Student: The target is a RING-type domain-containing protein from Bacteroidota, possibly just one domain of it: MAEVRIACPKCDWEPDGKPYWSCTCGHVWNTFDTGGRCPACKKQWEWTQCVVHAGGCLAMSPHLDWYRGLDEWLEEEISKIEVIVETS

The starting design is a 67-residue minibinder: SKKALAKQILEILKNGGFGDKTAPKPVPAKENAKTTKTKAEALKKAVKNFLRILRRYAVKILRALKS

A model of the two together, with the target as the first chain:
Amino acid sequence: MAEVRIACPKCDWEPDGKPYWSCTCGHVWNTFDTGGRCPACKKQWEWTQCVVHAGGCLAMSPHLDWYRGLDEWLEEEISKIEVIVETS
Amino acid sequence: SKKALAKQILEILKNGGFGDKTAPKPVPAKENAKTTKTKAEALKKAVKNFLRILRRYAVKILRALKS
Repeated sequence: MAEVRIACPKCDWEPDGKPYWSCTCGHVWNTFDTGGRCPACKKQWEWTQCVVHAGGCLAMSPHLDWYRGLDEWLEEEISKIEVIVETS
Repeated sequence: SKKALAKQILEILKNGGFGDKTAPKPVPAKENAKTTKTKAEALKKAVKNFLRILRRYAVKILRALKS
């Protein structure tokens, strides 16, 4: 079955749960705890930069691209959703 | 095809927050930062929560395409 994991799409660095990201409002958090949303000011960040000083790289990528295997997961999920939609 | 539809849905979701290509600034984490769970547990929970939300959006998109 499809398995989804979180890793940098460029270098495959996996976040370790530490709060490496700072919002423009000044709040520092682990962006993967919230799917990219700052919990202080509620800004939704659509891009996430990797963390070179923690073993990653300098790349900035869409937040969705960090969820590896997502297209395969969604392909399977569409099959389930289409069955529900057709029967209702 | 389902592969094409999955690509379309993901592109809609990436572009749904259309705006600047900006990201929160990476900062050094303090050595004693609160990380009370194993790396594997934290990642598994984050994936599960995200997929639940993503599925809800995918259902909405598919229903709109049906109507």

Where does it sit?

Tutor: Its first helix lies against target L74, E75 and I78. A long loop runs past target Y20, S22 and W47, and the second helix covers target V4, I6, L70, W73 and I81. All structures and binding effects here are predictions, with no binder made or tested.

Student: What does the first round, K2->R and A46->V, do?

Tutor: The pair scores below the start. R2 settles against target E75 and S79, and V46 reaches target D33, but binder K39 and L43 lose packing on target D16 and P15, perhaps offsetting those gains.

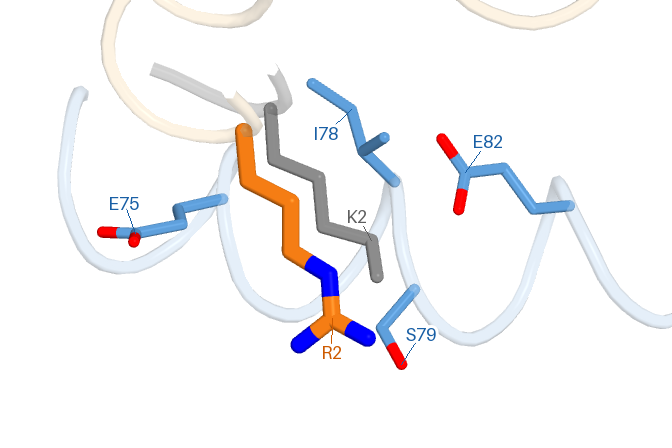
K2->R beside target E75, I78, S79 and E82, with the old side chain gray, the new orange and the target blue. These views use one predicted model apiece and draw its polar contacts as dashes; only those that persist from model to model count as bonds in the text.

Student: And K14->V with P28->H?

Tutor: They are predicted to be very harmful. K14 has a salt bridge to target D65, which valine cannot form, and P28 rests on target H53. The mutant has no reliable pose, so the cause is uncertain.

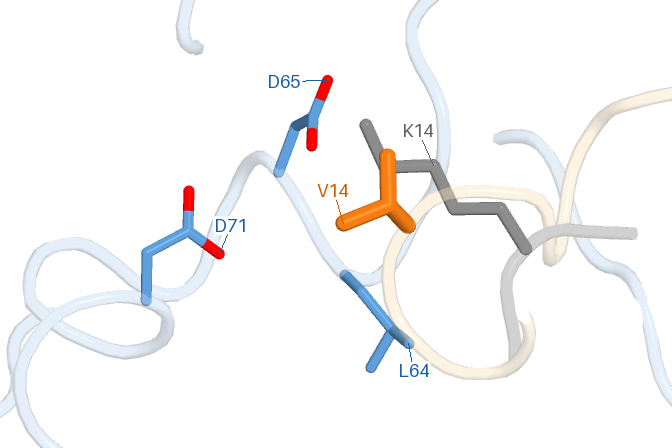
K14->V with target L64, D65 and D71.

Student: Next come K25->R and L51->K.

Tutor: This design is predicted to bind better and becomes the incumbent. R25 keeps the backbone hydrogen bond to target S22, and K51 still lies on target V4 and W73, presumably through its hydrocarbon stem. Binder N49 gains a hydrogen bond to target D33's backbone, but the mutated positions' contacts don't explain the gain.

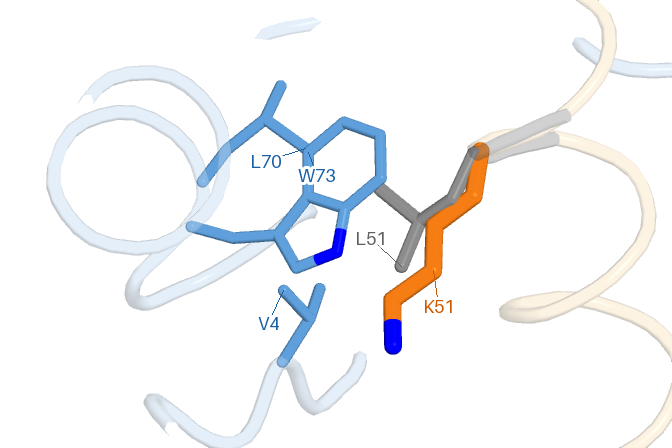
L51->K with target V4, L70 and W73.

Student: What about K2->R, T22->S, V59->I and L62->I?

Tutor: The set is predicted to be beneficial, and all four carry forward. R2 forms a salt bridge with target E82, S22 adds a backbone hydrogen bond to target W47, and both isoleucines meet hydrophobic target I81. No single mutation can take the credit.

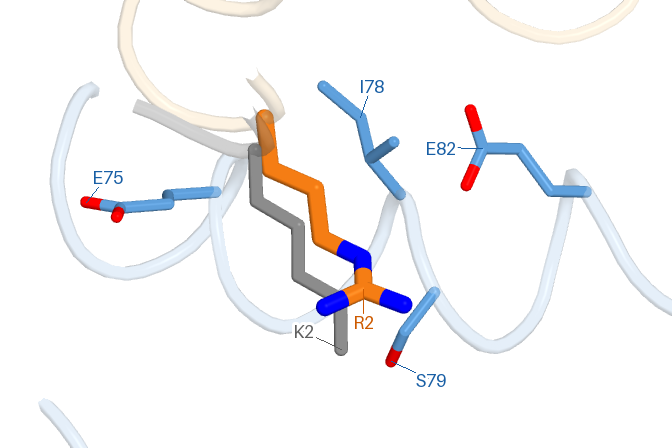
K2->R with target E75, I78, S79 and E82.

Student: How do K39->H and K51->W fare?

Tutor: They score far below the incumbent. H39 hydrogen-bonds to the target backbone but gives up the salt bridge with target E14, while W51 keeps target W73 and loses V4. Histidine, usually uncharged, may suit this acidic spot poorly.

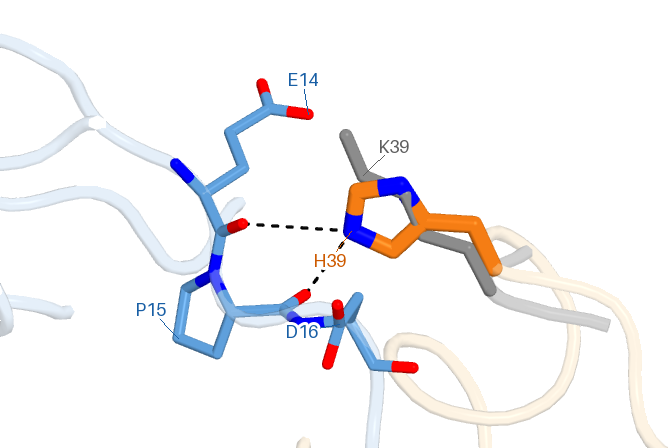
K39->H with target E14, P15 and D16.

Student: Suppose we take S22->G and A46->G.

Tutor: That is predicted to be neutral, so the incumbent stays. Packing on target W45 and F32 fades, but G22 retains the bond to target W47, suggesting the backbone matters most there.

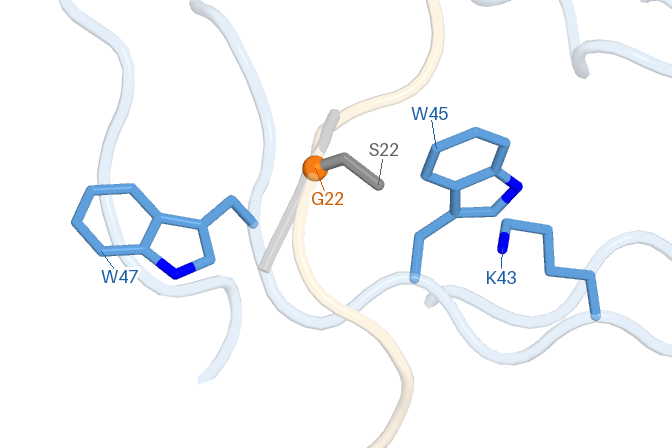
S22->G with target K43, W45 and W47.

Student: And G19->A with A23->M?

Tutor: The binder is predicted to bind much worse. A19 touches target E46, but M23 loses alanine's seat on target W47 and T48, and binder S22 loses its backbone bond. Methionine may be too large to fit.

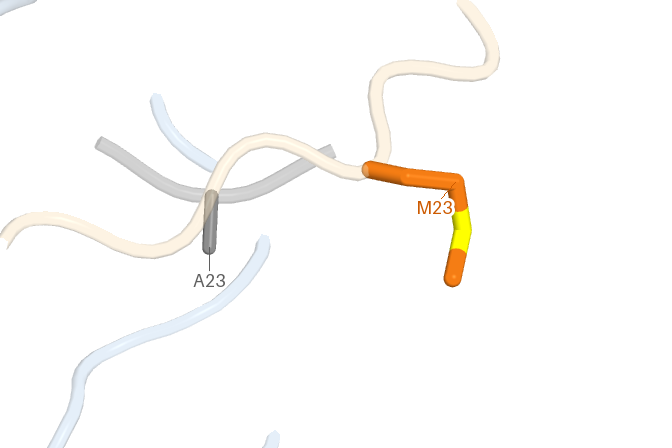
A23->M, with the old binder laid onto the new pose and no target residue near enough to draw.

Student: What happens with P24->L, R25->K and K51->V?

Tutor: Together they are predicted to be deleterious. L24 keeps proline's contacts with target W21, W29 and W45 and adds backbone bonds, while K25 and V51 keep their partners. Binder K21 and A23 lose packing, so proline may help shape the loop.

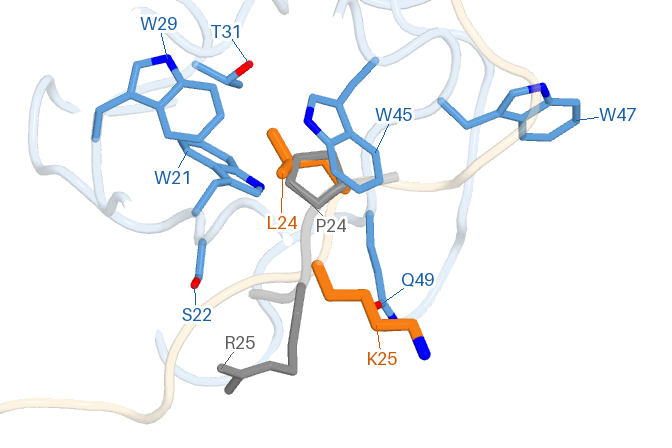
P24->L and R25->K with target W21, S22, W29, W45 and W47.

Student: Now R2->K and G16->A?

Tutor: These are predicted to be harmless but no improvement, and are not kept. K2 trades the salt bridge to target E82 for a hydrogen bond to target S79, and A16 has no stable partner. That bridge seems dispensable.

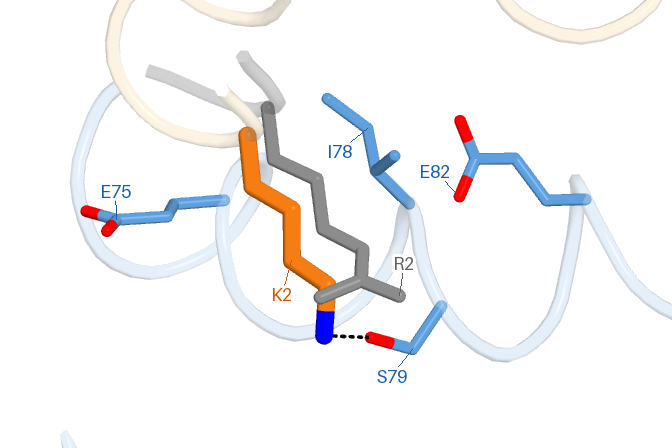
R2->K with target E75, I78, S79 and E82.

Student: The next round has A6->I, L13->R, R25->S and A29->S.

Tutor: It scores far below the incumbent. Binder positions 6, 25 and 29 keep their partners, and R13 gains hydrogen bonds to target G35 and Q44. However, binder K3 and L10 slip off target E75 and D71, hinting that added bulk displaces the first helix.

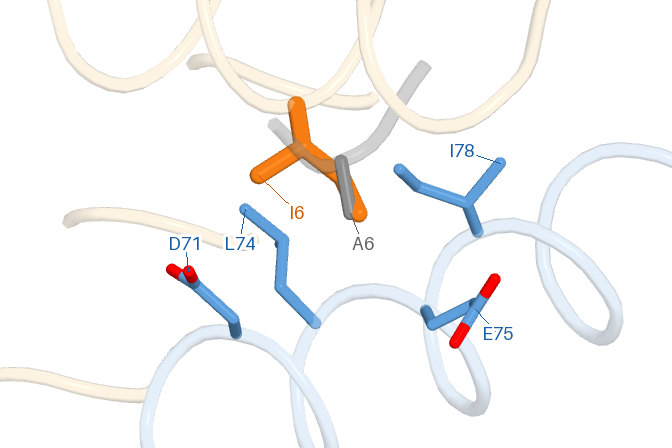
A6->I with target D71, L74, E75 and I78.

Student: How about K30->V, F50->L and K66->R?

Tutor: They are predicted to be helpful and give the new incumbent. L50 keeps target L64, Y67 and L70 while releasing G35 and H63, and binder L13 and F18 now reach target L64. The smaller leucine may let this hydrophobic cluster close up. R66 also switches the salt bridge from target E86 to E82, and V30 merely grazes target P19, so credit is uncertain.

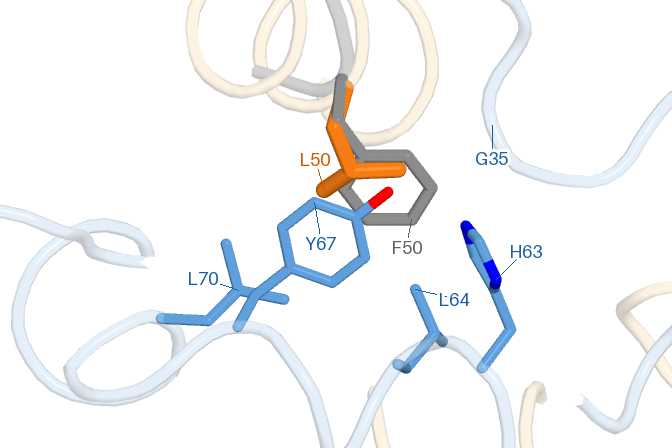
F50->L with target G35, H63, L64, Y67 and L70.

Student: What of G19->E, D20->L and A23->R?

Tutor: The trio is predicted to be strongly deleterious. L20 still touches the target but loses aspartate's salt bridge to target K43 and its backbone bonds to target Q44 and E46. R23 leaves target W47 and T48, and E19 finds no lasting partner. The loop seems to lose its anchors.

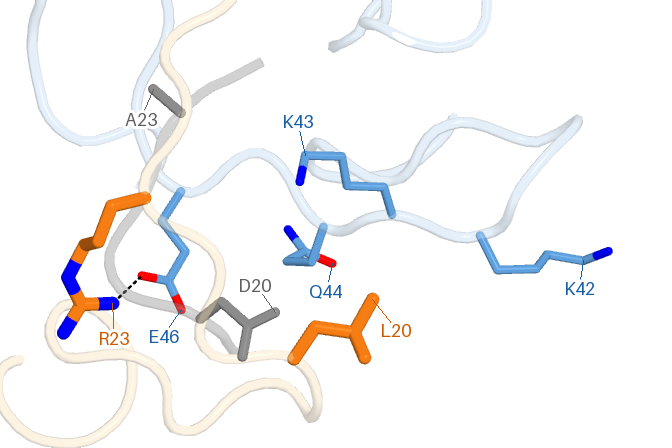
D20->L and A23->R with target K42, K43, Q44 and E46, the old binder laid onto the new pose.

Student: And A6->M, K14->E and Y57->M?

Tutor: Binding is predicted to be far worse. M6 spreads onto target D71 and I78, and M57 makes no steady contact. E14 on the binder loses the salt bridge to target D65 and sits near target E46, where like charges probably repel.

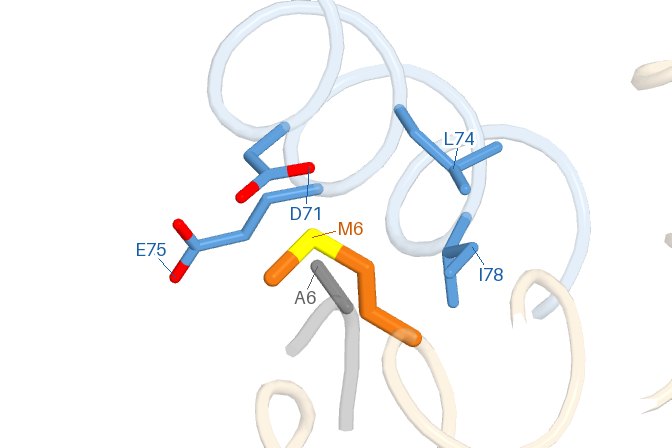
A6->M with target D71, L74, E75 and I78.

Student: Then A23->L with V47->W?

Tutor: This pair scores well below the incumbent, by a large margin. The new tryptophan keeps target V4 and I6 and reaches target Y67 through L70. But L23 loses target T48, and binder S22's backbone bond breaks, again suggesting a crowded loop.

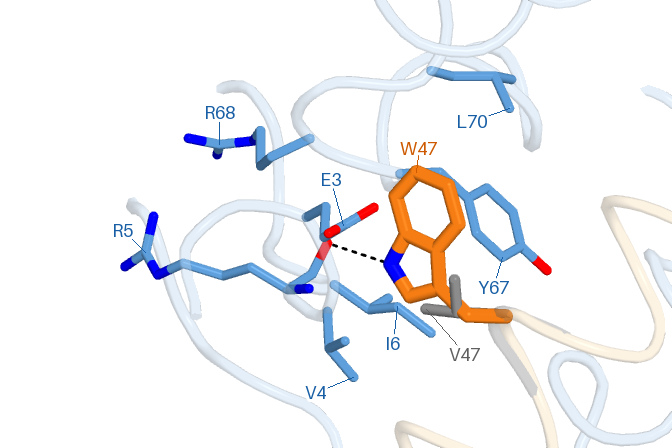
V47->W with target V4, R5, I6, Y67, R68 and L70.

Student: What do L5->K and F18->A do?

Tutor: They are predicted to be harmful. K5 keeps target I78 and adds a salt bridge to target E82, but A18 loses the ring's contacts with target Q44, E46, H63 and L64, probably the greater effect.

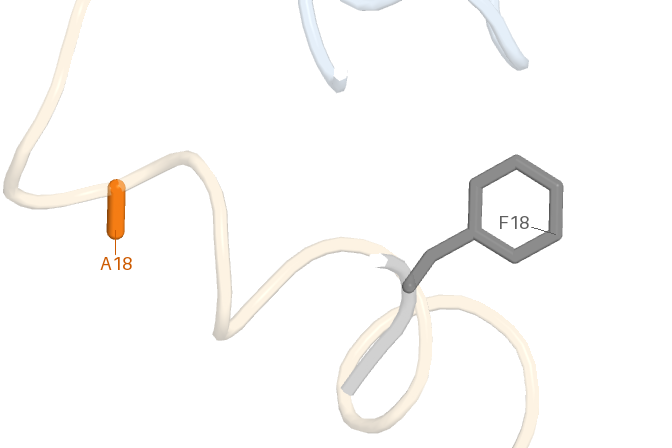
F18->A, with the old binder laid onto the new pose and no target residue near enough to draw.

Student: And K3->N with L43->F?

Tutor: The result is predicted to bind worse. N3 gains a hydrogen bond to target E75, and F43 adds target E14 to I6 and P15. The contacts don't explain the drop.

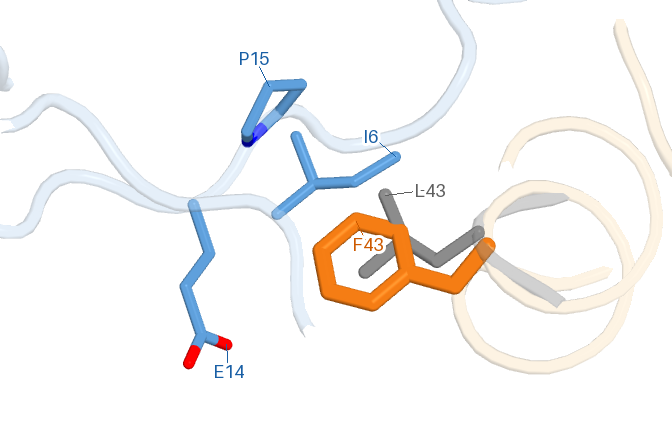
L43->F with target I6, E14 and P15.

Student: How does I9->V, D20->P and L43->A turn out?

Tutor: It is predicted to be very harmful. V9 stays on target L74, but A43 loses target P15 and hardly reaches I6. P20, lacking both charge and a backbone NH, loses aspartate's bonds to target K43, Q44 and E46. Either loss could matter.

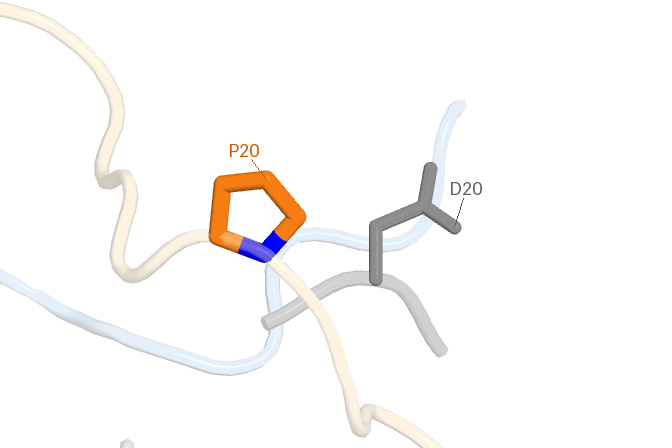
D20->P, with the old binder laid onto the new pose and no target residue near enough to draw.

Student: What about R25->K, V30->K, L50->F and I59->V?

Tutor: These reversions score below the incumbent. K25 keeps its backbone bond and K30 has no stable contact. F50 regains target G35 while binder F18 leaves target L64, consistent with crowding, and the shorter V59 only brushes target I81 and I84.

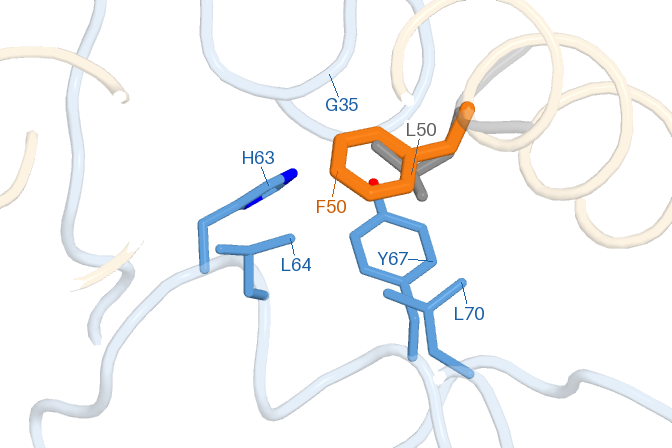
L50->F with target G35, H63, L64, Y67 and L70.

Student: And I9->P with F18->Y?

Tutor: They are predicted to be severely deleterious. P9 shifts from target L74 to I78, and binder R2, K3 and L5 lose packing, as though proline distorts the helix. Y18 scarcely meets target E46 and L64, perhaps because its hydroxyl fits poorly.

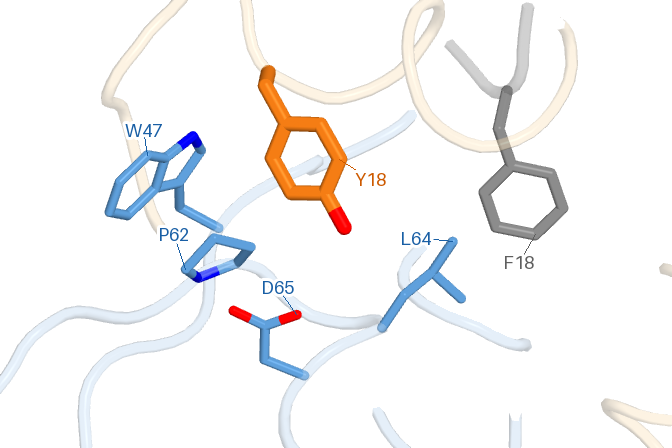
F18->Y with target W47, P62, L64 and D65, the old binder laid onto the new pose.

Student: Which design is best overall?

Tutor: The one from round eleven, predicted to bind far better than the start, with a confidently modelled interface. It carries K2->R, T22->S, K25->R, K30->V, F50->L, L51->K, V59->I, L62->I and K66->R: SRKALAKQILEILKNGGFGDKSAPRPVPAVENAKTTKTKAEALKKAVKNLKRILRRYAIKIIRALRS

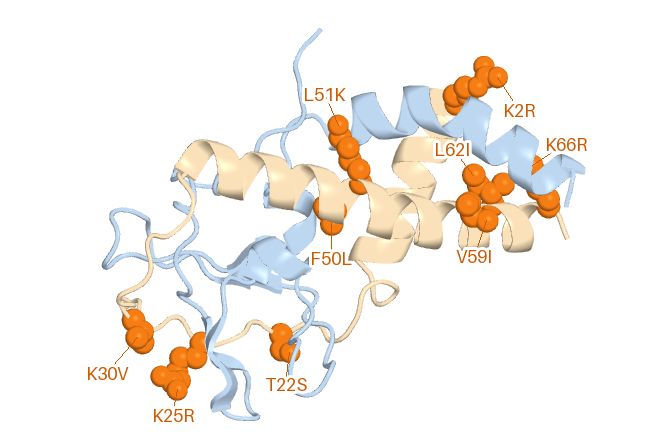
The final complex, with the target pale blue, the binder pale orange and side chains changed from the start as orange spheres.

Student: So what does this target want?

Tutor: Mutations always came in groups, so each preference is an inference. The predictions favor a loop held by backbone hydrogen bonds, with binder D20 by target K43, a small A23 against target W47, and P24 among the target's tryptophans. They favor binder F18 and L50 around target L64, aliphatic side chains at binder 43 and 47 over target I6, and isoleucines at 59 and 62 on target I81. Binder K14 and K39 supply positive charge for target D65 and E14.

They disfavor bulk at binder 6 and 23, replacing D20 or F18, removing either lysine's charge, and proline inside the first helix. Extra contacts alone are no guide, since several designs that gain them are predicted to bind worse.